A tryptophan sits in a loop near the end of our target, a bacterial MIP18 family-like domain-containing protein, and forms part of the site where a nanobody is modelled to dock. Every structure and outcome here is a computed prediction, untested by experiment.

Target: MGVESDEQYRQGTGRMTDQVQNREESLREALRVVIDPEIGMNVVELGLIRGIEIHEDRAHITMIMTTPFCPYAPQLLEQVRRTAQEFLNLPTTIEMGLEMWDPSMMEDGAADDWGLF

Starting nanobody: EVQLVESGGGLVQPGGSLTLSCAASGFTFSSSRMAWYRQAPGKKRELVAYIFRRGGIIYMDSVKGRFTISRDNAKNSVYLQMNSLRAEDTAVYYCAKPAGGRMSTRVEKMGYWGQGTLVTVSS

In silico complex, binder last:
Amino acid sequence: MGVESDEQYRQGTGRMTDQVQNREESLREALRVVIDPEIGMNVVELGLIRGIEIHEDRAHITMIMTTPFCPYAPQLLEQVRRTAQEFLNLPTTIEMGLEMWDPSMMEDGAADDWGLF
Amino acid sequence: EVQLVESGGGLVQPGGSLTLSCAASGFTFSSSRMAWYRQAPGKKRELVAYIFRRGGIIYMDSVKGRFTISRDNAKNSVYLQMNSLRAEDTAVYYCAKPAGGRMSTRVEKMGYWGQGTLVTVSS
């Protein structure tokens, strides 16, 4: 980043890519309020949010579950979708991803109390 | 009143087997995670096995392949099948119920404990 005299330089350049990345990161933080009811930990620290696509007029989220046949899946998916839609103020869709969840997908430190590592 | 009552402990020879049972009452058992811990003389209480509401399981490394935790929600019971027992498995075994909703195996995060059942593995 140059000096403060770069105001004109900033308006039409790479800051738009940073804005999209910042919105994605901010959405991930907002989604931490959504708790997996089986584990009692949030969906972000568990690594369940696998994809976030933010467009000008909509957003799309890809999410997985900690177990292959989770009876809470419809409610948890809707909670994530609704939270994201409210945070972004954009129509938001969600889908279940195909990845099998594994504890290594958790954020660093999230599994410290699990006694696995 | 949450109550956890262990049974099934006893004296067994190395290589033998025991089944421990824990009868639970005073809470909605099917909505709770459950665990077995053990404490050998002079040692800290340590996790043996942890079971989630829907049957997901964590074992300590030294018991994997030898011990099996299971639950029966209709009987409000959790079990520990112990096979290929070794002298180092000698301990008081405790049934435990977590205090909070966040997953943790730390002893201080267990809100409720049974009185324990002694397992002695000796010739």

Numbering runs sequentially along each chain, without an antibody scheme. Our tryptophan is the target's Trp114, and the site also includes its neighbour Asp113, the loop from Pro37 to Met41, Glu45 and Pro71. Each variant is made from the incumbent, the best design so far, and compared with it.

Problem: Tighter or looser binding after F52N, in CDR2?

Solution: Much looser, by prediction. The binder's Phe52 rests against target Ile39 and Trp114, and with asparagine no reliable pose emerges. A small polar amide probably makes a poor partner for these hydrophobic side chains.

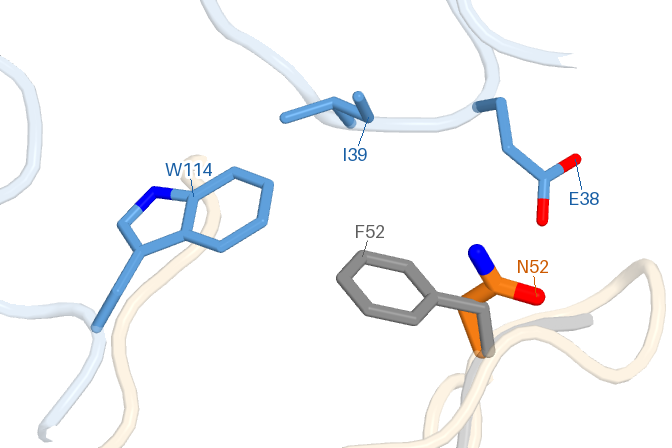
F52N, laid onto the earlier pose, with the old side chain gray, the new one orange, and target Glu38, Ile39 and Trp114 blue. Only one of the repeated predictions is pictured each time, with dashes for its possible hydrogen bonds; the text follows the consensus of the predictions, so the two can differ.

Problem: What is the expected binding outcome of T105M, in CDR3?

Solution: Probably greatly diminished binding. Thr105 touches target Trp114 and hydrogen-bonds to the backbone of target Asp113 through both its own backbone and its hydroxyl. Methionine lacks that hydroxyl, which may be why this variant cannot be placed with confidence.

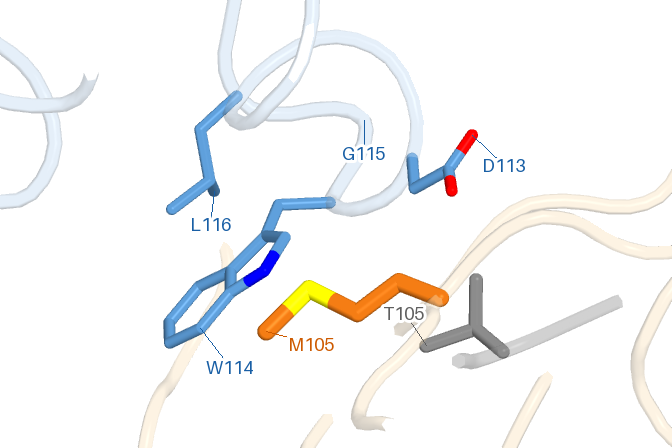
T105M beside target Asp113, Trp114, Gly115 and Leu116.

Problem: Is the G101S variant a poorer binder than the incumbent?

Solution: Yes, it is predicted to be poorer. The binder's Gly101, in CDR3, only grazes target Ile39 and Gly40, and serine leaves the pose uncertain. Such faint contacts explain little; perhaps the loop needs glycine's flexibility.

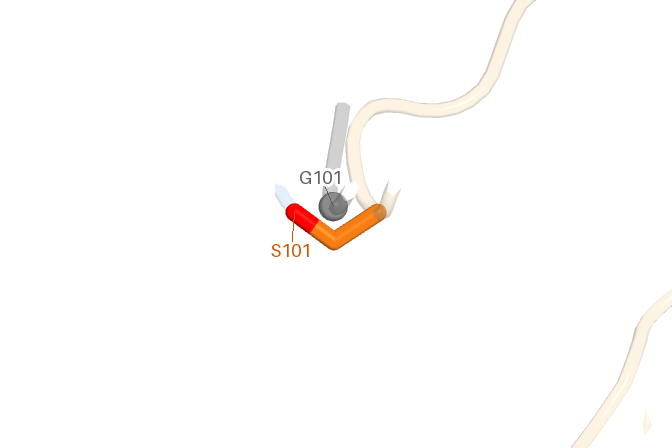
G101S, with no target residue near enough to draw.

Problem: R102K, in CDR3: keep or toss?

Solution: Toss; predicted binding worsens sharply. Arg102 lies against target Met41 and forms a salt bridge with the target's helical Glu45. Lysine retains the charge yet yields no trustworthy pose, suggesting that arginine's reach or flat guanidinium group matters.

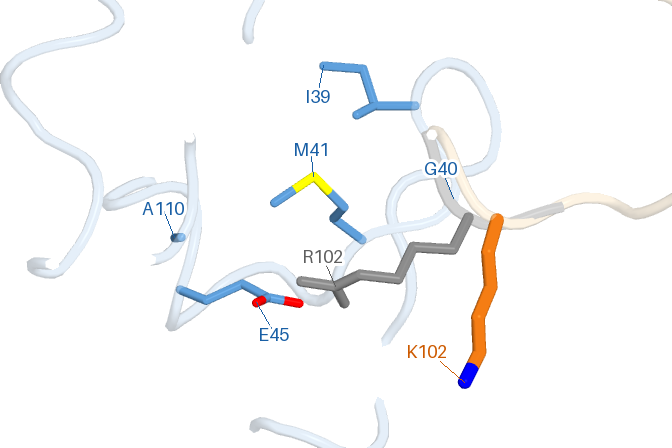
R102K, laid onto the earlier pose, near target Met41 and Glu45.

Problem: Would R54Y, in CDR2, hurt the binder's grip?

Solution: No, it should improve it, and this variant becomes the incumbent. Tyrosine preserves arginine's backbone hydrogen bond to target Glu38 and its packing against target Glu38 and Pro71, while also reaching target Tyr72. An aromatic ring plausibly suits the neighbouring proline and tyrosine rings.

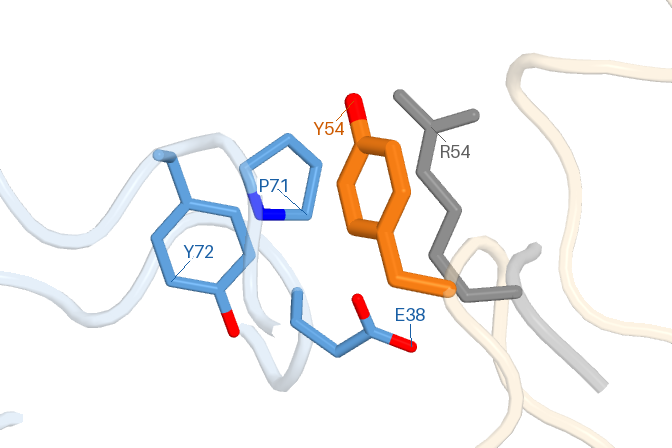
R54Y with target Glu38, Pro71 and Tyr72.

Problem: Tighter or looser after T105L?

Solution: Looser, in the model. Leucine keeps the backbone pairing with target Asp113 and the contact with target Trp114, but loses threonine's side-chain hydrogen bonds to the target backbone at Asp113 and Gly115. The binder's Phe52 also parts from Trp114. Again, the hydroxyl appears valuable.

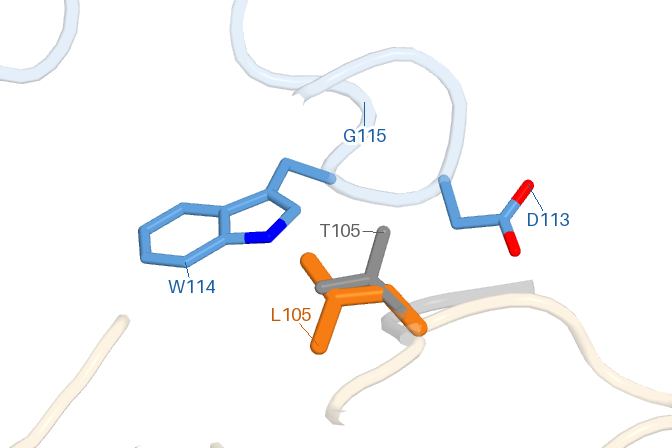
T105L with target Asp113, Trp114 and Gly115.

Problem: What should we expect of R33L, in CDR1?

Solution: Probably far weaker binding. Arg33 donates a hydrogen bond to the backbone of target Ile39. Leucine's side chain cannot, which may contribute to the lack of a convincing docked structure.

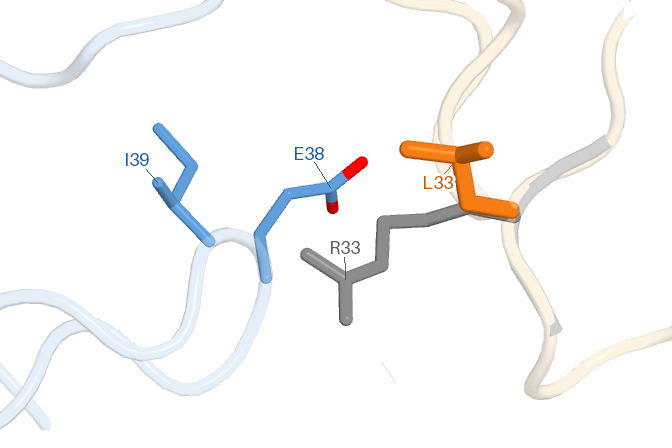
R33L, laid onto the earlier pose, near target Glu38 and Ile39.

Problem: Is the R53M variant a poorer binder than the incumbent?

Solution: No, it is a better one by prediction, and it carries forward. In the incumbent, CDR2's Arg53 offers only a backbone hydrogen bond to target Glu38. Methionine keeps this and adds packing against that glutamate, perhaps because its flexible, uncharged chain settles there easily.

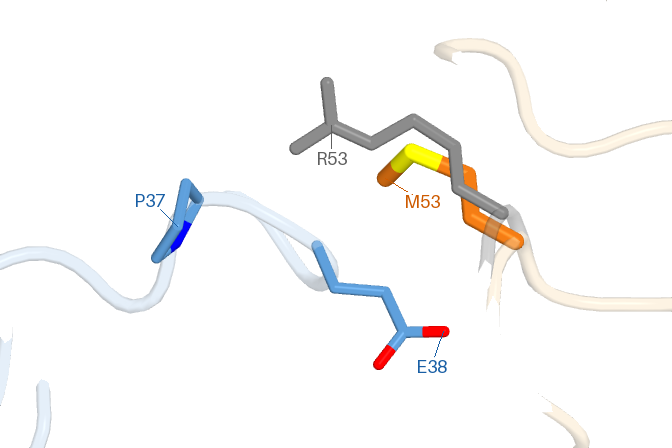
R53M beside target Pro37 and Glu38.

Problem: M103F, in CDR3: keep or toss?

Solution: Either; predicted binding is about the same, so the incumbent stays. Like methionine, phenylalanine pairs backbones with target Ile39 and contacts target Ile39 and Trp114. It also reaches target Leu116, and binder Ser104 and Thr105 gain hydrogen bonds. However, binder Phe52 and Ile58 leave Trp114, and binder Met53 loses its bond to target Glu38. Gains and losses may cancel.

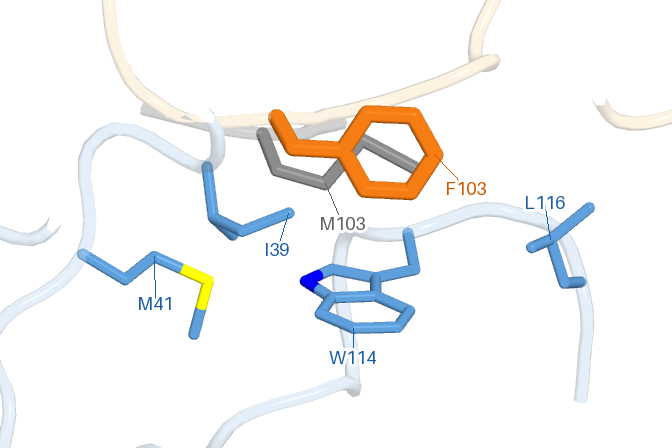
M103F among target Ile39, Met41, Trp114 and Leu116.

Problem: Would M53D hurt the binder's grip?

Solution: Yes, it is expected to weaken it severely. Met53 leans on target Glu38 and bonds to it through the backbone, whereas aspartate gives no dependable pose. Repulsion between two carboxylates is a likely cause.

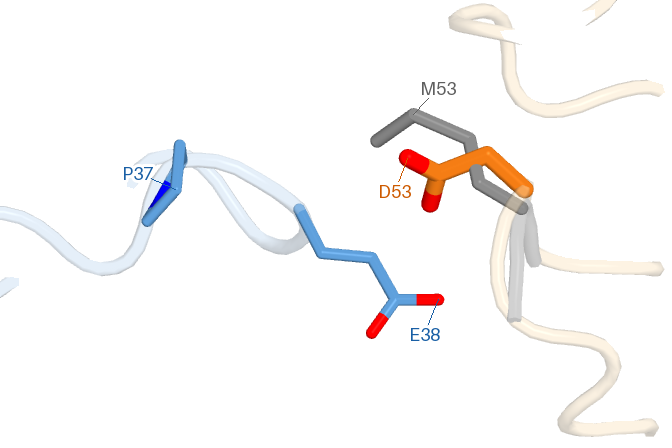
M53D, laid onto the earlier pose, beside target Pro37 and Glu38.

Problem: Tighter or looser after M103Y?

Solution: Neither, really, in the prediction, so Met103 remains. Tyrosine keeps methionine's contacts and hydrogen-bonds to the backbone of target Leu116. Binder Tyr54, Ser104 and Thr105 gain contacts, but the losses seen with phenylalanine recur, apparently another even trade.

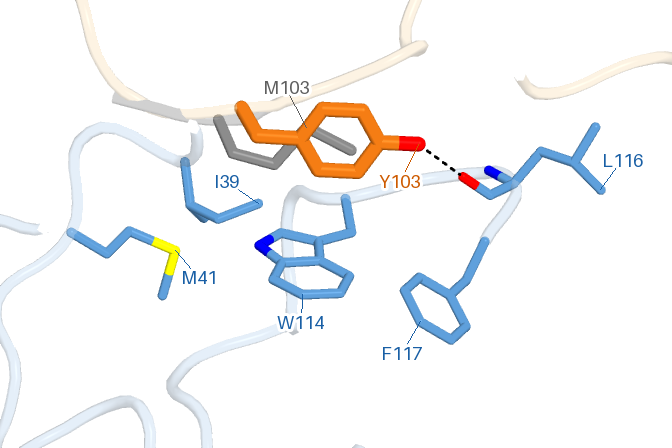
M103Y among target Ile39, Met41, Trp114, Leu116 and Phe117.

Problem: What is the expected outcome of F52L?

Solution: Probably diminished binding. The incumbent's Phe52 touches target Glu38, Ile39 and Trp114, while leucine reaches only Glu38. Hydrophobicity alone seems insufficient: spanning these residues may take a broad ring.

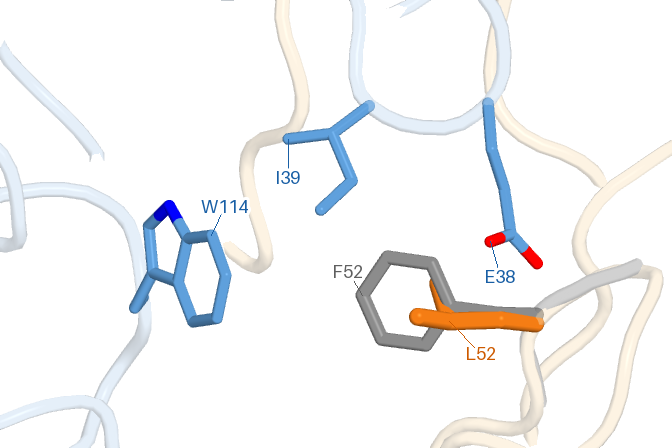
F52L with target Glu38, Ile39 and Trp114.

Problem: Does M103Q make a poorer binder than the incumbent?

Solution: Yes, far poorer, as computed. Methionine nestles against target Ile39 and Trp114, but glutamine, though similar in length, produces no credible pose. Since both aromatic replacements are tolerated, the position probably needs a substantial nonpolar surface.

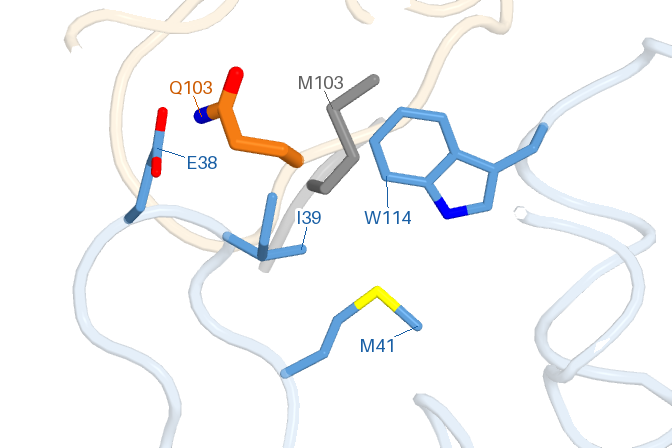
M103Q with target Glu38, Ile39, Met41 and Trp114.

Problem: G56L, in CDR2: keep or toss?

Solution: Keep; predicted binding improves, giving a new incumbent. Gly56 makes no steady contact, whereas leucine touches two target tryptophans, Trp101 and Trp114. The mutation probably helps by burying aromatic surface that glycine cannot cover.

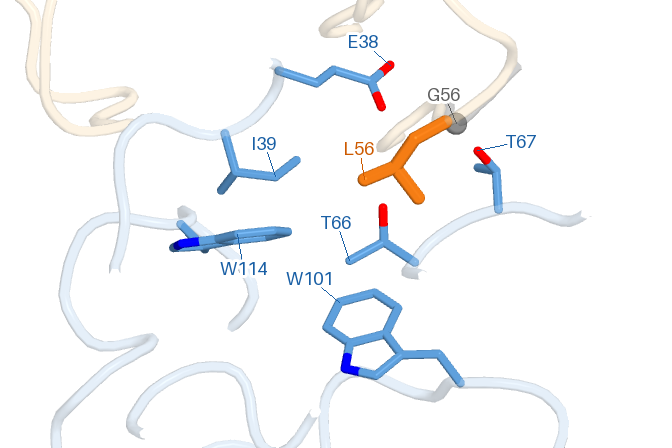
G56L with nearby target residues, including Thr66, Thr67, Trp101 and Trp114.

Problem: Would R33Q hurt the grip?

Solution: Yes, it should weaken it. Glutamine hydrogen-bonds to the target backbone at Glu38 instead of Ile39, and a new salt bridge between binder Arg106 and target Asp113 does not compensate. Together with the leucine result, this suggests that arginine's length or charge counts.

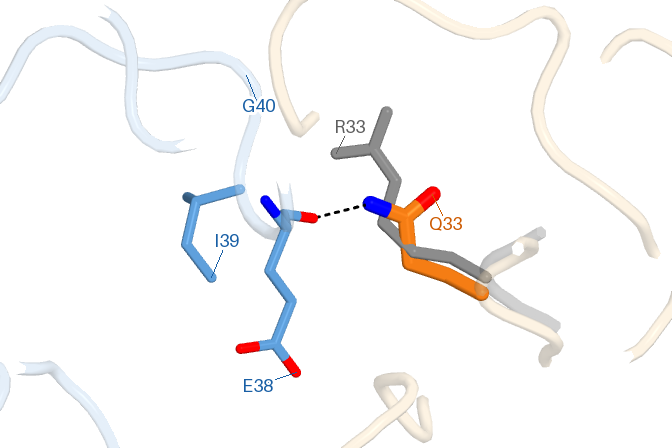
R33Q near target Glu38, Ile39 and Gly40.

Problem: Tighter or looser after M103P?

Solution: Much looser, the model says. Proline still touches target Ile39 and Trp114, and adds target Met41, but the backbone hydrogen bond with Ile39 disappears, as does binder Met53's bond to target Glu38. Proline has no backbone NH and restricts the loop's shape, either of which could explain this.

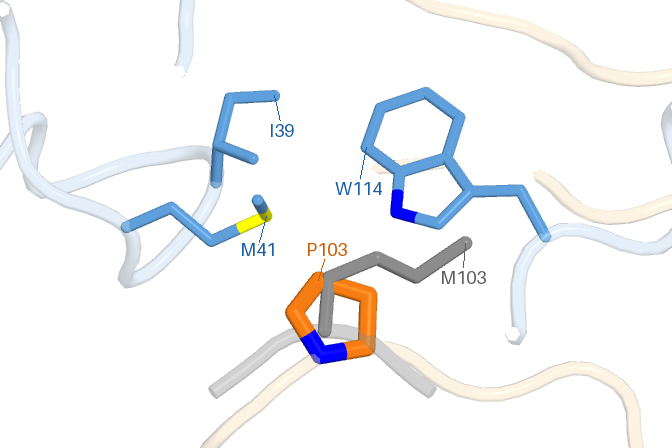
M103P among target Ile39, Met41 and Trp114.

Problem: What binding outcome do we expect from M53Y?

Solution: Probably diminished binding. Tyrosine retains both of methionine's interactions with target Glu38 and even adds a hydrogen bond to the backbone of target Pro37. The contacts do not explain the decline.

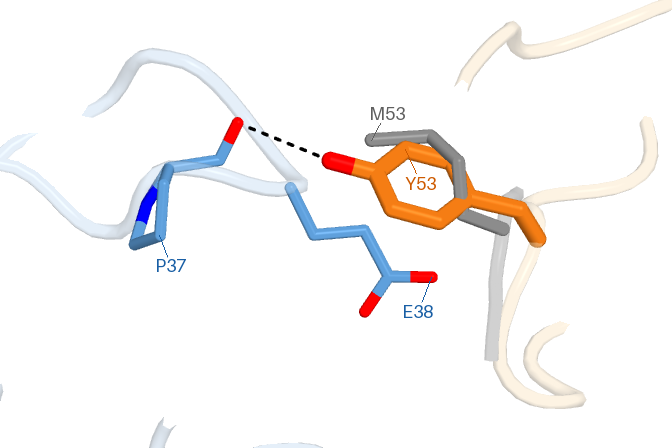
M53Y beside target Pro37 and Glu38.

The best design overall is R53M/R54Y/G56L. Its interface is confidently modelled, and it is predicted to bind far better than the starting nanobody.

Final nanobody: EVQLVESGGGLVQPGGSLTLSCAASGFTFSSSRMAWYRQAPGKKRELVAYIFMYGLIIYMDSVKGRFTISRDNAKNSVYLQMNSLRAEDTAVYYCAKPAGGRMSTRVEKMGYWGQGTLVTVSS

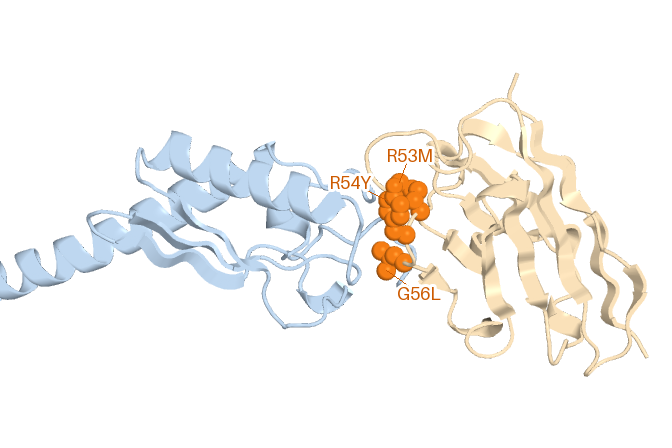
The whole final complex, with the target pale blue, the binder pale orange and the R53M/R54Y/G56L side chains as orange spheres.

So what does this target want? The predictions favor nonpolar cover for its Ile39 and Trp114, supplied by CDR2 and CDR3 together. On the binder, that means phenylalanine at 52, methionine or an aromatic ring at 103, and leucine at 56, which also reaches target Trp101. They favor methionine at 53 against target Glu38, and tyrosine at 54 against target Pro71 and Tyr72.

Around this core they favor specific polar partners: binder Arg33 for the backbone of target Ile39, binder Arg102 for target Glu45, and binder Thr105 for the backbone of target Asp113. Binder Ile58, Ser104 and Arg106 also touch the target, but no variant probes them.

In the binder, the predictions argue against aspartate or tyrosine at 53, smaller side chains at 52, glutamine or proline at 103, and serine for Gly101. They also warn against giving up the hydroxyl at 105 or the arginines at 33 and 102, and at 102 even lysine is a poor substitute.